This site on an acylphosphatase from Flavobacteriales poses a mixed chemical problem. A binder must cover hydrophobic side chains, find partners for exposed loop backbone and accommodate positive and negative charges lying close together.

Target sequence: MKSQKIKVRGTVQGVYFRKYTQAKAEELKLKGWVANRLDGSVDILAMGDSDTLEQFKKWLWTGSPGSMVGSVAAEETNPQELEGFSIIDTF

Starting minibinder: SKEKIIEELIKLGEETEEEWKEIEDIDDKIDFLFMVIRKNELKALIEYIEEKLGLGKFEKILKEKIKKAKTGKEAMKIFAEVALSL

Computed backbone of the complex, before any changes:
């Protein structure tokens, strides 16, 4: 079980990116959250097995239909006890 | 003009009222407003918001004010008022 913090940059706010991210994470049974950031990026915490996280990160390059993803950067983090995958407030 | 932009956004809110009221999540409601604006050739307003404040900060202000909106018309009026105050 791995935990990754992911930063997505591009045209990723105001295009349903969080909605589609939540739906994809739920499909893949990942736990964590997604949030808009004040600097215009999207941050994601995703926890799951290694292969599933790689599938998820590959999907993030597609994102929502209205988005245009310019970068996906991930780093390993310690797992947290969370249930489900939620959209959290912009920070 | 400011008045024309406000009138355009209010009209869009009225035209999309049925879709607005079916959205339950506040974050989805906000993204809906942005997408309606992008689809209706008002992208310059979004570019203005990005240049003056940034979408992230704008969305945070908008979200707080839009919680009081009962209709899509009211939500678009609030959107316009916040955007034009920049």
């Amino acid at each position: 079980m791995k935990s990754q913090k992911i930063k997505v940059r591009g045209t990723v706010q105001g295009v349903y990116f969080r909605k589609y991210t939540q739906a994809k994470a739920e499909e893949l049974k990942l736990k964590g959250w997604v949030a808009n950031r004040l600097d215009g990026s999207v941050d994601i915490l995703a926890m799951g097995d290694s292969d599933t996280l790689e599938q998820f990160k590959k999907w993030l390059w597609t994102g929502s239909p209205g988005s245009m993803v310019g970068s996906v950067a991930a780093e390993e983090t310690n797992p947290q006890e969370l249930e489900g995958f939620s959209i959290i407030d912009t920070f | 003009s400011k008045e024309k932009i406000i009138e355009e956004l209010i009209k869009l809110g009225e035209e999309t009222e049925e879709e607005w009221k079916e959205i339950e999540d506040i974050d989805d409601k906000i993204d809906f407003l942005f997408m309606v604006i992008r689809k209706n050739e008002l992208k310059a307003l979004i570019e203005y918001i990005e240049e003056k404040l940034g979408l992230g900060k704008f969305e945070k202000i908008l979200k707080e004010k839009i919680k009081k909106a009962k209709t899509g018309k009211e939500a678009m009026k609030i959107f316009a008022e916040v955007a034009l105050s920049l």

The binder's helix 2 faces the target's G14, V15, Y16, R18, K19 and I87, while helix 4 faces the target's Q13, L38, D89 and T90. All structures, and all verdicts on whether binding rises, falls or holds, come from computation rather than measurement. Each variant is made from the running best, initially the starting design, and compared with it.

Q: The backbone of binder G56, in helix 4, hydrogen-bonds to target Q13. What does G56A do?

A: The change is predicted to be damaging. Alanine keeps the bond and touches target L38, but binder K57 and K60 lose their contact with that leucine. The added methyl group may displace its neighbours.

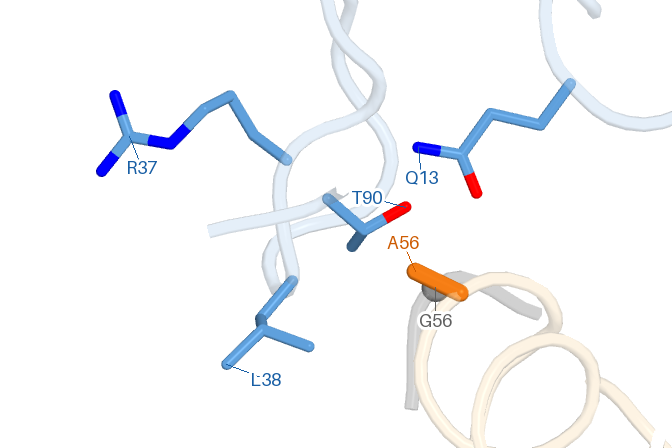
G56A near target Q13, L38 and T90, with the old side chain gray, the new one orange and target residues blue. Each close-up shows one of several predicted models, with close polar atoms joined by dashes; the text counts only contacts that most of the models share.

Q: Binder D27, in helix 2, lies against target R18 and I87 and forms a salt bridge with the arginine. How does D27E fare?

A: It is predicted to be advantageous and becomes the running best. Glutamate still touches both residues, but loses the bridge and approaches the like charge of target D89. Binder D28 also loses its bridge to target K19. These contacts do not explain the gain.

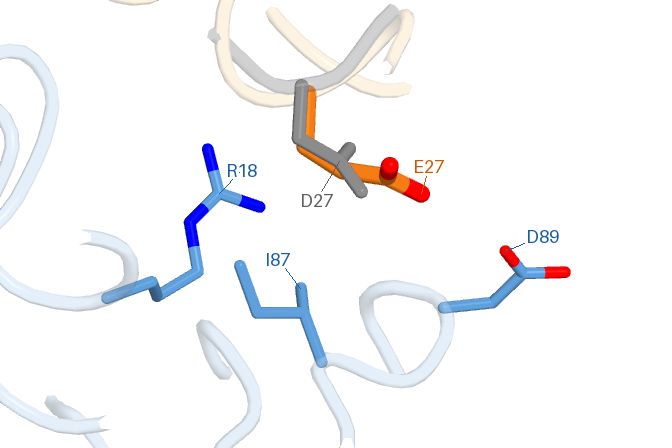
D27E with target R18, I87 and D89.

Q: In helix 4, binder K57 and K60 touch target L38, and K60 hydrogen-bonds to the backbone of target T90. Binder E59 now pairs with target R18 and hydrogen-bonds to target N36 and T90. What follows from K57M, E59S and K60N together?

A: The set is predicted to be severely damaging, and no reliable binding arrangement emerges. Removing so much charge and reach may dismantle a polar network, though no single change can be blamed.

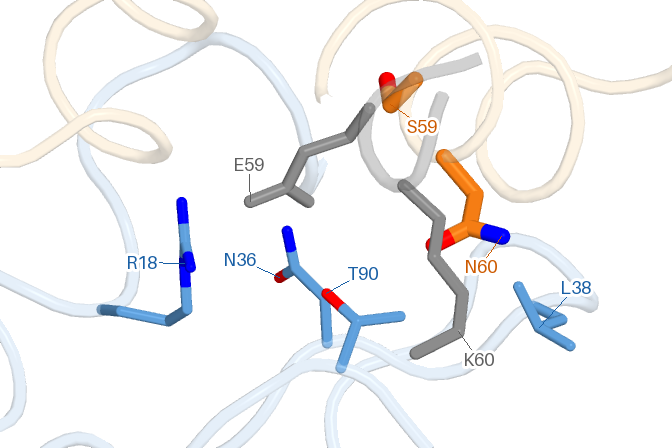
E59S and K60N with target R18, N36, L38 and T90.

Q: What about E59M alone, replacing the binder glutamate that links target R18, N36 and T90?

A: This is predicted to be highly damaging. Methionine rests against target Q13 and G14 instead, and the salt bridges of binder positions 27 and 28 return without rescuing the variant. The site probably needs a carboxylate's charge and hydrogen-bond acceptors.

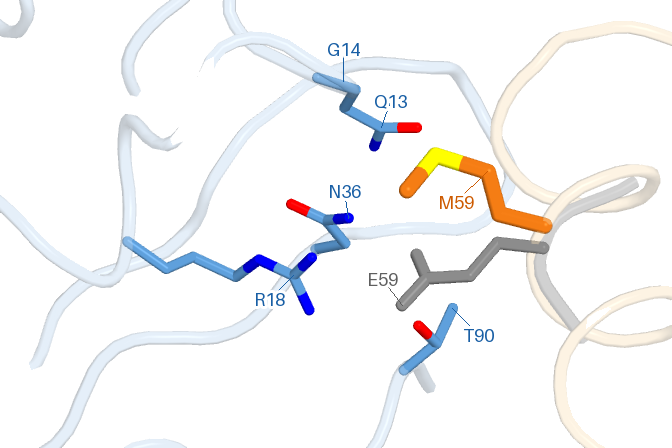
E59M with target Q13, G14, R18, N36 and T90.

Q: Binder D28 touches target K19, binder R38 touches target V15 and hydrogen-bonds to the backbone of target G14, and binder E59 pairs with target R18. What do D28Y, R38E and E59R do?

A: Together they are predicted to be severely damaging, leaving the binder's placement uncertain. Repulsion between the new arginine and target R18 is plausible, but the other changes may contribute.

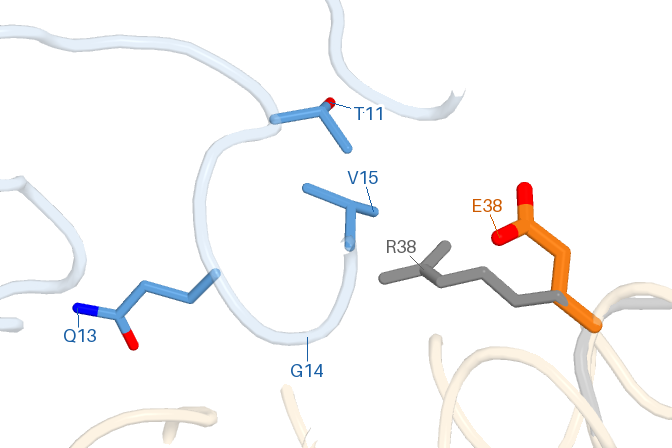
R38E, overlaid on the earlier complex, near target Q13, G14 and V15.

Q: Binder D25 sits in the loop before helix 2, with no lasting target contact. Does D25L matter?

A: The change is predicted to be advantageous and joins the running best. Leucine reaches target I87, plausibly burying hydrophobic surface at the rim. Binder K60 also gains a salt bridge to target D89, while binder D31 loses a hydrogen bond to the backbone of target Y16.

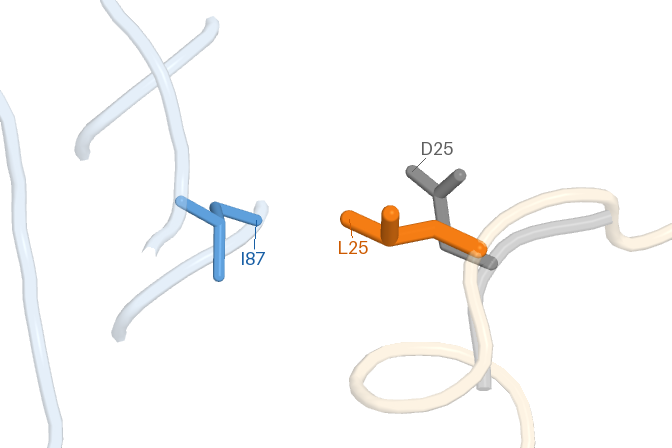
D25L with target I87.

Q: Binder K60 now touches target L38 and T90, pairs with target D89 and hydrogen-bonds to the T90 backbone. How does K60F compare?

A: Phenylalanine is predicted to be damaging. Only the contact with target L38 survives. A ring can apparently stand in for lysine's hydrocarbon stem, but not for its charged, hydrogen-bonding tip.

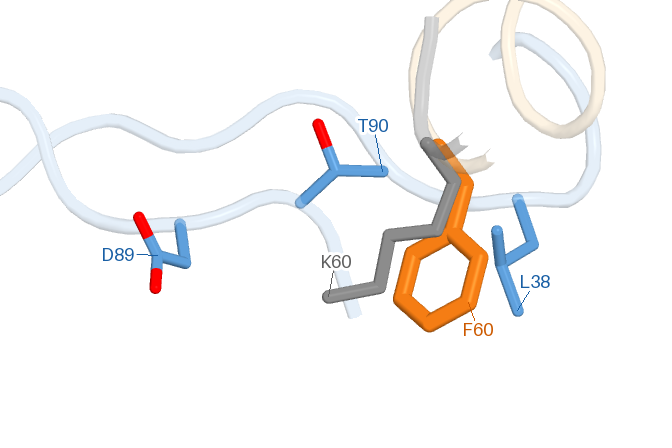
K60F with target L38, D89 and T90.

Q: Binder M35, in helix 2, covers target V15 and Y16. What happens with M35T?

A: The variant is predicted to be strongly damaging. Threonine leaves both residues and only grazes target G14. It is probably too short and polar for this hydrophobic patch.

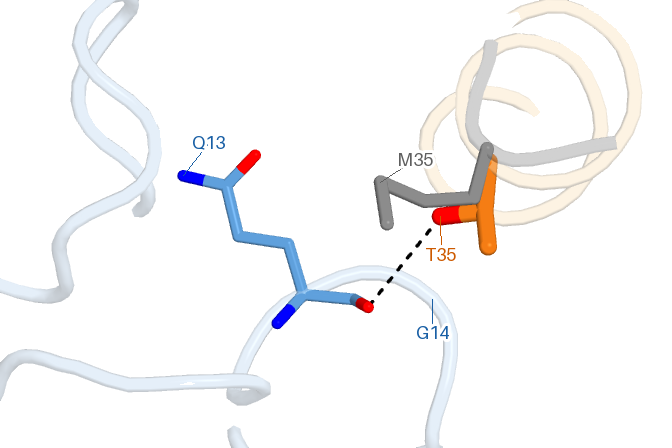
M35T, with the old binder overlaid on the new complex, near target Q13 and G14.

Q: Binder E18 in helix 1 and G72 in helix 5 have no lasting target contacts, while M35 covers target V15 and Y16. What comes of E18K, M35I and G72A?

A: The combination is predicted to be advantageous, and all three changes enter the running best. Isoleucine covers the same patch, and the other two remain off the interface. Binder F32 now touches target Y16 and binder D31 regains its bond to that residue's backbone, although binder L25 leaves target I87. Snugger packing or steadier helices could be responsible, and the credit cannot be divided.

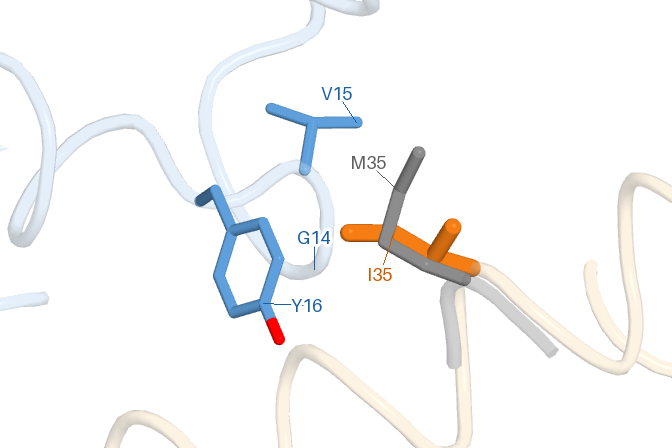
M35I with target G14, V15 and Y16.

Q: With binder I35 against target V15 and Y16, what does I35N do?

A: Asparagine is predicted to be damaging. It keeps target Y16 but loses V15, and binder F32 comes away from the tyrosine. Binder L25 returns to target I87 without making up the loss. As with threonine, a small polar side chain seems a poor cover.

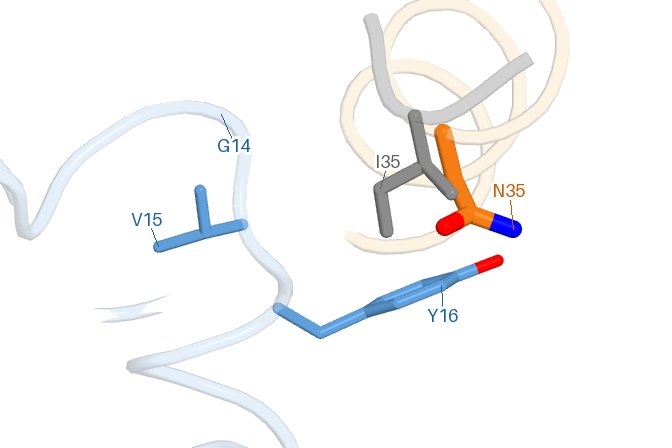
I35N with target G14, V15 and Y16.

Q: Binder E27 touches target R18 and I87, hydrogen-bonds to R18 through its backbone and lies near target D89. What is the effect of E27R?

A: The reversal is predicted to be severely damaging, with no dependable model of the complex. Although arginine might have paired with target D89, its bulk and charge beside target R18 probably matter more.

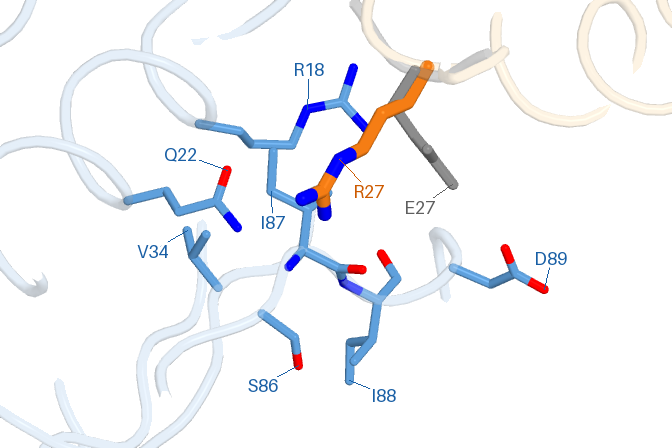
E27R, overlaid on the earlier complex, near target R18, I87 and D89.

Q: In helix 2, binder D28 touches target K19, F34 touches target G14, and R38 hydrogen-bonds to that glycine's backbone. How do D28E, F34M and R38N fare?

A: They are predicted to be highly damaging as a group, and the binder finds no convincing position. Asparagine may be too short to keep arginine's bond, but that change is not isolated.

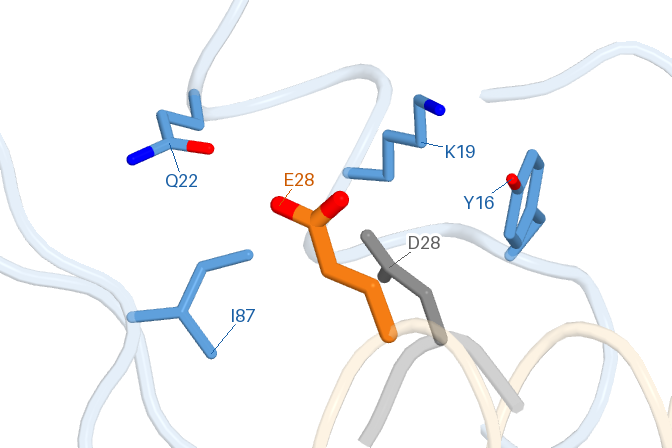
D28E with target Y16, K19, Q22 and I87.

Q: Binder K2, in helix 1, makes no lasting target contact. What does K2R do?

A: It is predicted to be tolerated, scoring no clear gain or loss, and is not carried forward. Arginine keeps the charge and likewise stays off the interface.

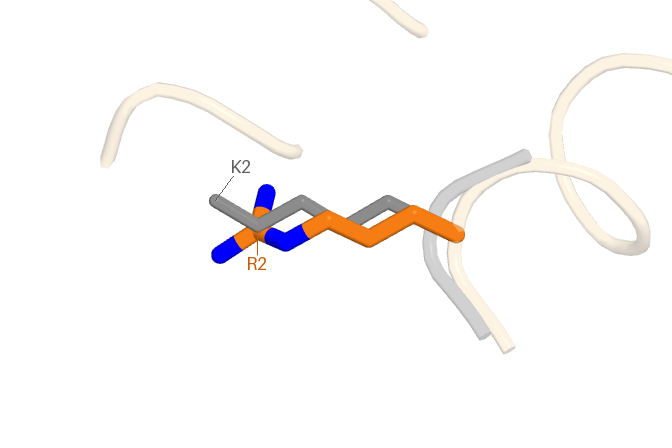
K2R, with no target residue close enough to be drawn.

Q: Binder L55, in helix 4, rests against target Q13. How about L55Q?

A: This change is predicted to be damaging. Glutamine trades the packing for a hydrogen bond to the backbone of target Q13. That bond may not repay the lost nonpolar contact and the cost of stripping water from an amide.

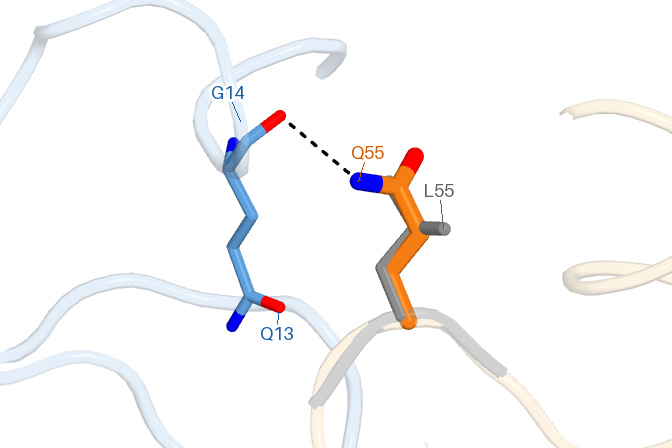
L55Q with target Q13 and G14.

Q: Binder K60 lies along target L38 and hydrogen-bonds to the backbone of target T90. What follows from K60D?

A: Aspartate is predicted to be strongly damaging. It still touches target L38, and binder L25 regains target I87, but the hydrogen bond disappears, as it does with phenylalanine. A negative charge near target D89 may add to the penalty.

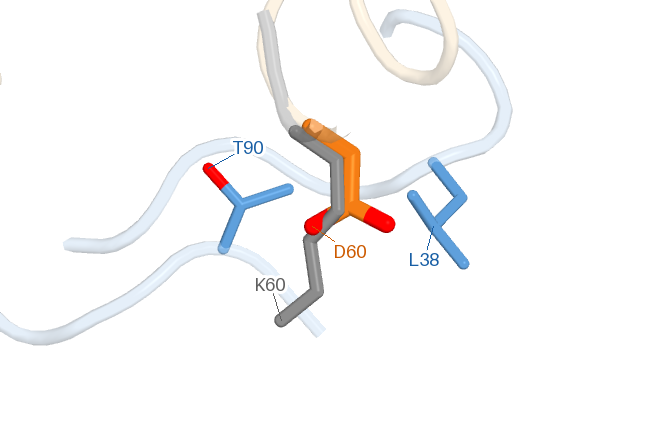
K60D with target L38 and T90.

Q: Binder D31, in helix 2, touches target G14 and Y16, hydrogen-bonds to the Y16 backbone and pairs with target R18. Binder D28 meets target K19, and binder R38 bonds to target G14. What do D28Q, D31N and R38Q do?

A: Swapping these charges for amides is predicted to be severely damaging, and no trustworthy complex results. Neutral groups cannot form salt bridges, which may matter, though the separate costs are unknown.

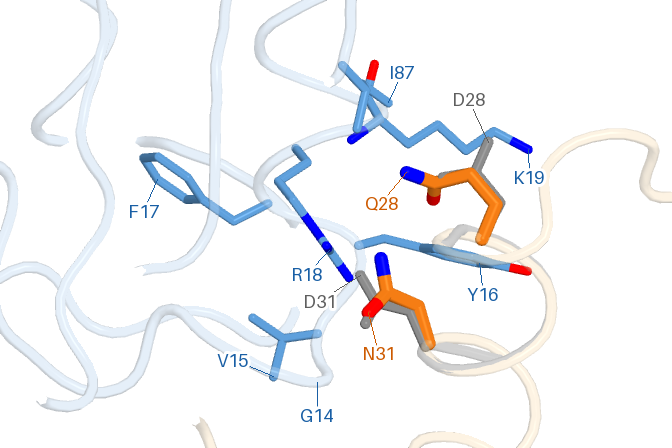
D31N and D28Q, overlaid on the earlier complex, near target G14, Y16, R18 and K19.

Q: And D31T alone, replacing the binder aspartate that engages target G14, Y16 and R18?

A: This too is predicted to be severely damaging, with the binding arrangement left unresolved. Aspartate probably anchors the binder by accepting a backbone hydrogen bond while pairing with the arginine, a double role threonine cannot fill.

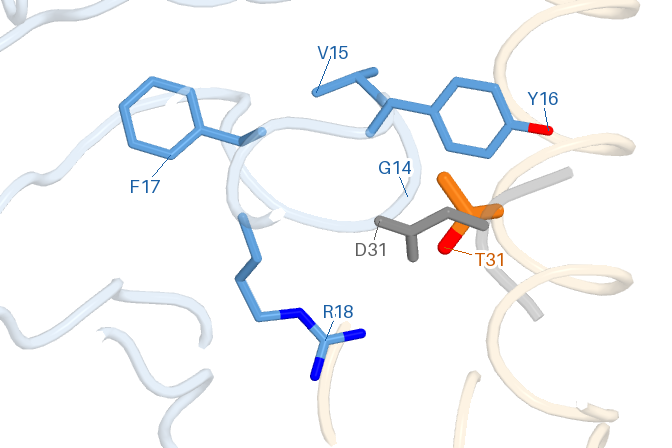
D31T with target G14, V15, Y16, F17 and R18.

Q: Binder F34 touches target G14, I35 covers target V15 and Y16, and L55 meets target Q13. What comes of F34M, I35N and L55I?

A: The variant is predicted to be damaging. Methionine and isoleucine keep their predecessors' partners, but asparagine again loses target V15, and binder E27 loses its backbone bond to target R18. I35N is damaging by itself, so it could account for the result.

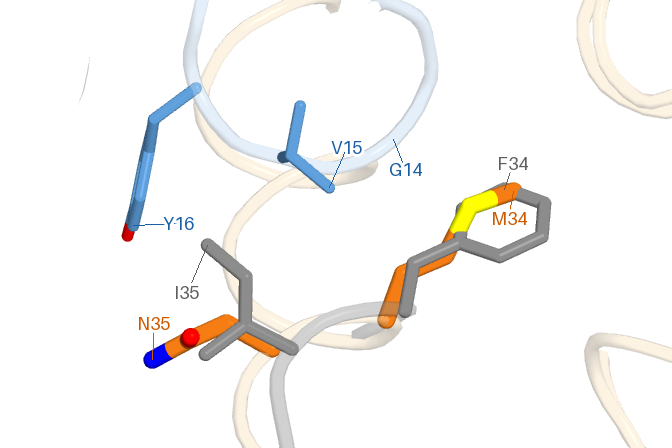
I35N and F34M with target G14, V15 and Y16.

Q: Binder I23, in the loop before helix 2, brushes target Y16, while D28 touches target K19 and L55 touches target Q13. What do I23V, D28E and L55K do?

A: The set is predicted to be highly damaging and yields no credible placement. Lysine may disrupt the nonpolar contact at position 55, as glutamine seems to, but D28E also appears in another badly affected variant, so the cause stays open.

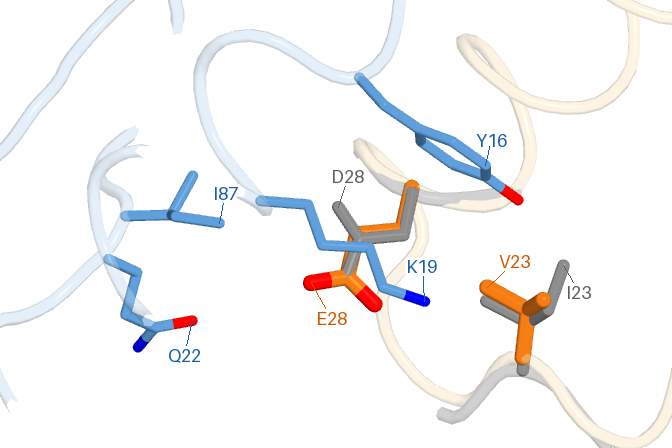
D28E and I23V, overlaid on the earlier complex, near target Y16, K19 and I87.

The overall best carries E18K, D25L, D27E, M35I and G72A. It is predicted to bind far better than the starting design, with a confidently modelled interface.

Final sequence: SKEKIIEELIKLGEETEKEWKEIELIEDKIDFLFIVIRKNELKALIEYIEEKLGLGKFEKILKEKIKKAKTAKEAMKIFAEVALSL

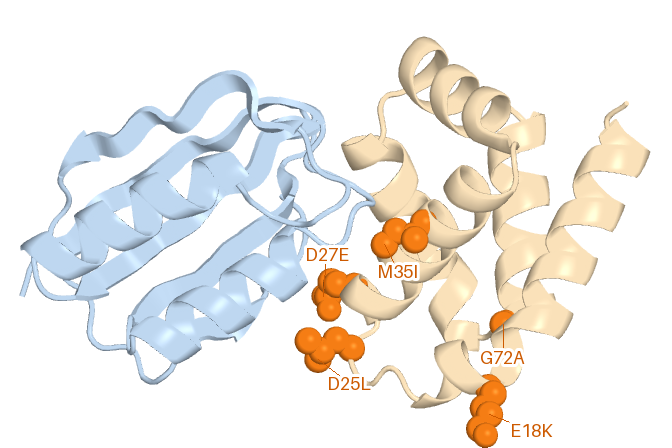
The whole final complex, with the target pale blue, the binder pale orange and side chains that differ from the start as orange spheres.

For this target, the predictions favor carboxylates around its R18: binder D31, which also bonds to the backbone of target Y16, and binder E59, which also reaches target N36 and T90. Beside that arginine, binder position 27 does better with glutamate than aspartate and poorly with arginine. Target V15 and Y16 call for a hydrophobic side chain at binder position 35, such as isoleucine or methionine.

In helix 4, the predictions favor leucine at 55 against target Q13, glycine at 56, and lysine at 60 to span target L38 and the T90 backbone. Leucine at binder position 25 also helps, although its contact with target I87 comes and goes. Binder D28, F34, R38 and K57 touch the target but are changed only in groups, so their individual needs remain uncertain. The changes to avoid are removing the carboxylate at 31 or 59, reversing the charge at 27 or 60, and putting polar side chains at 35 or 55.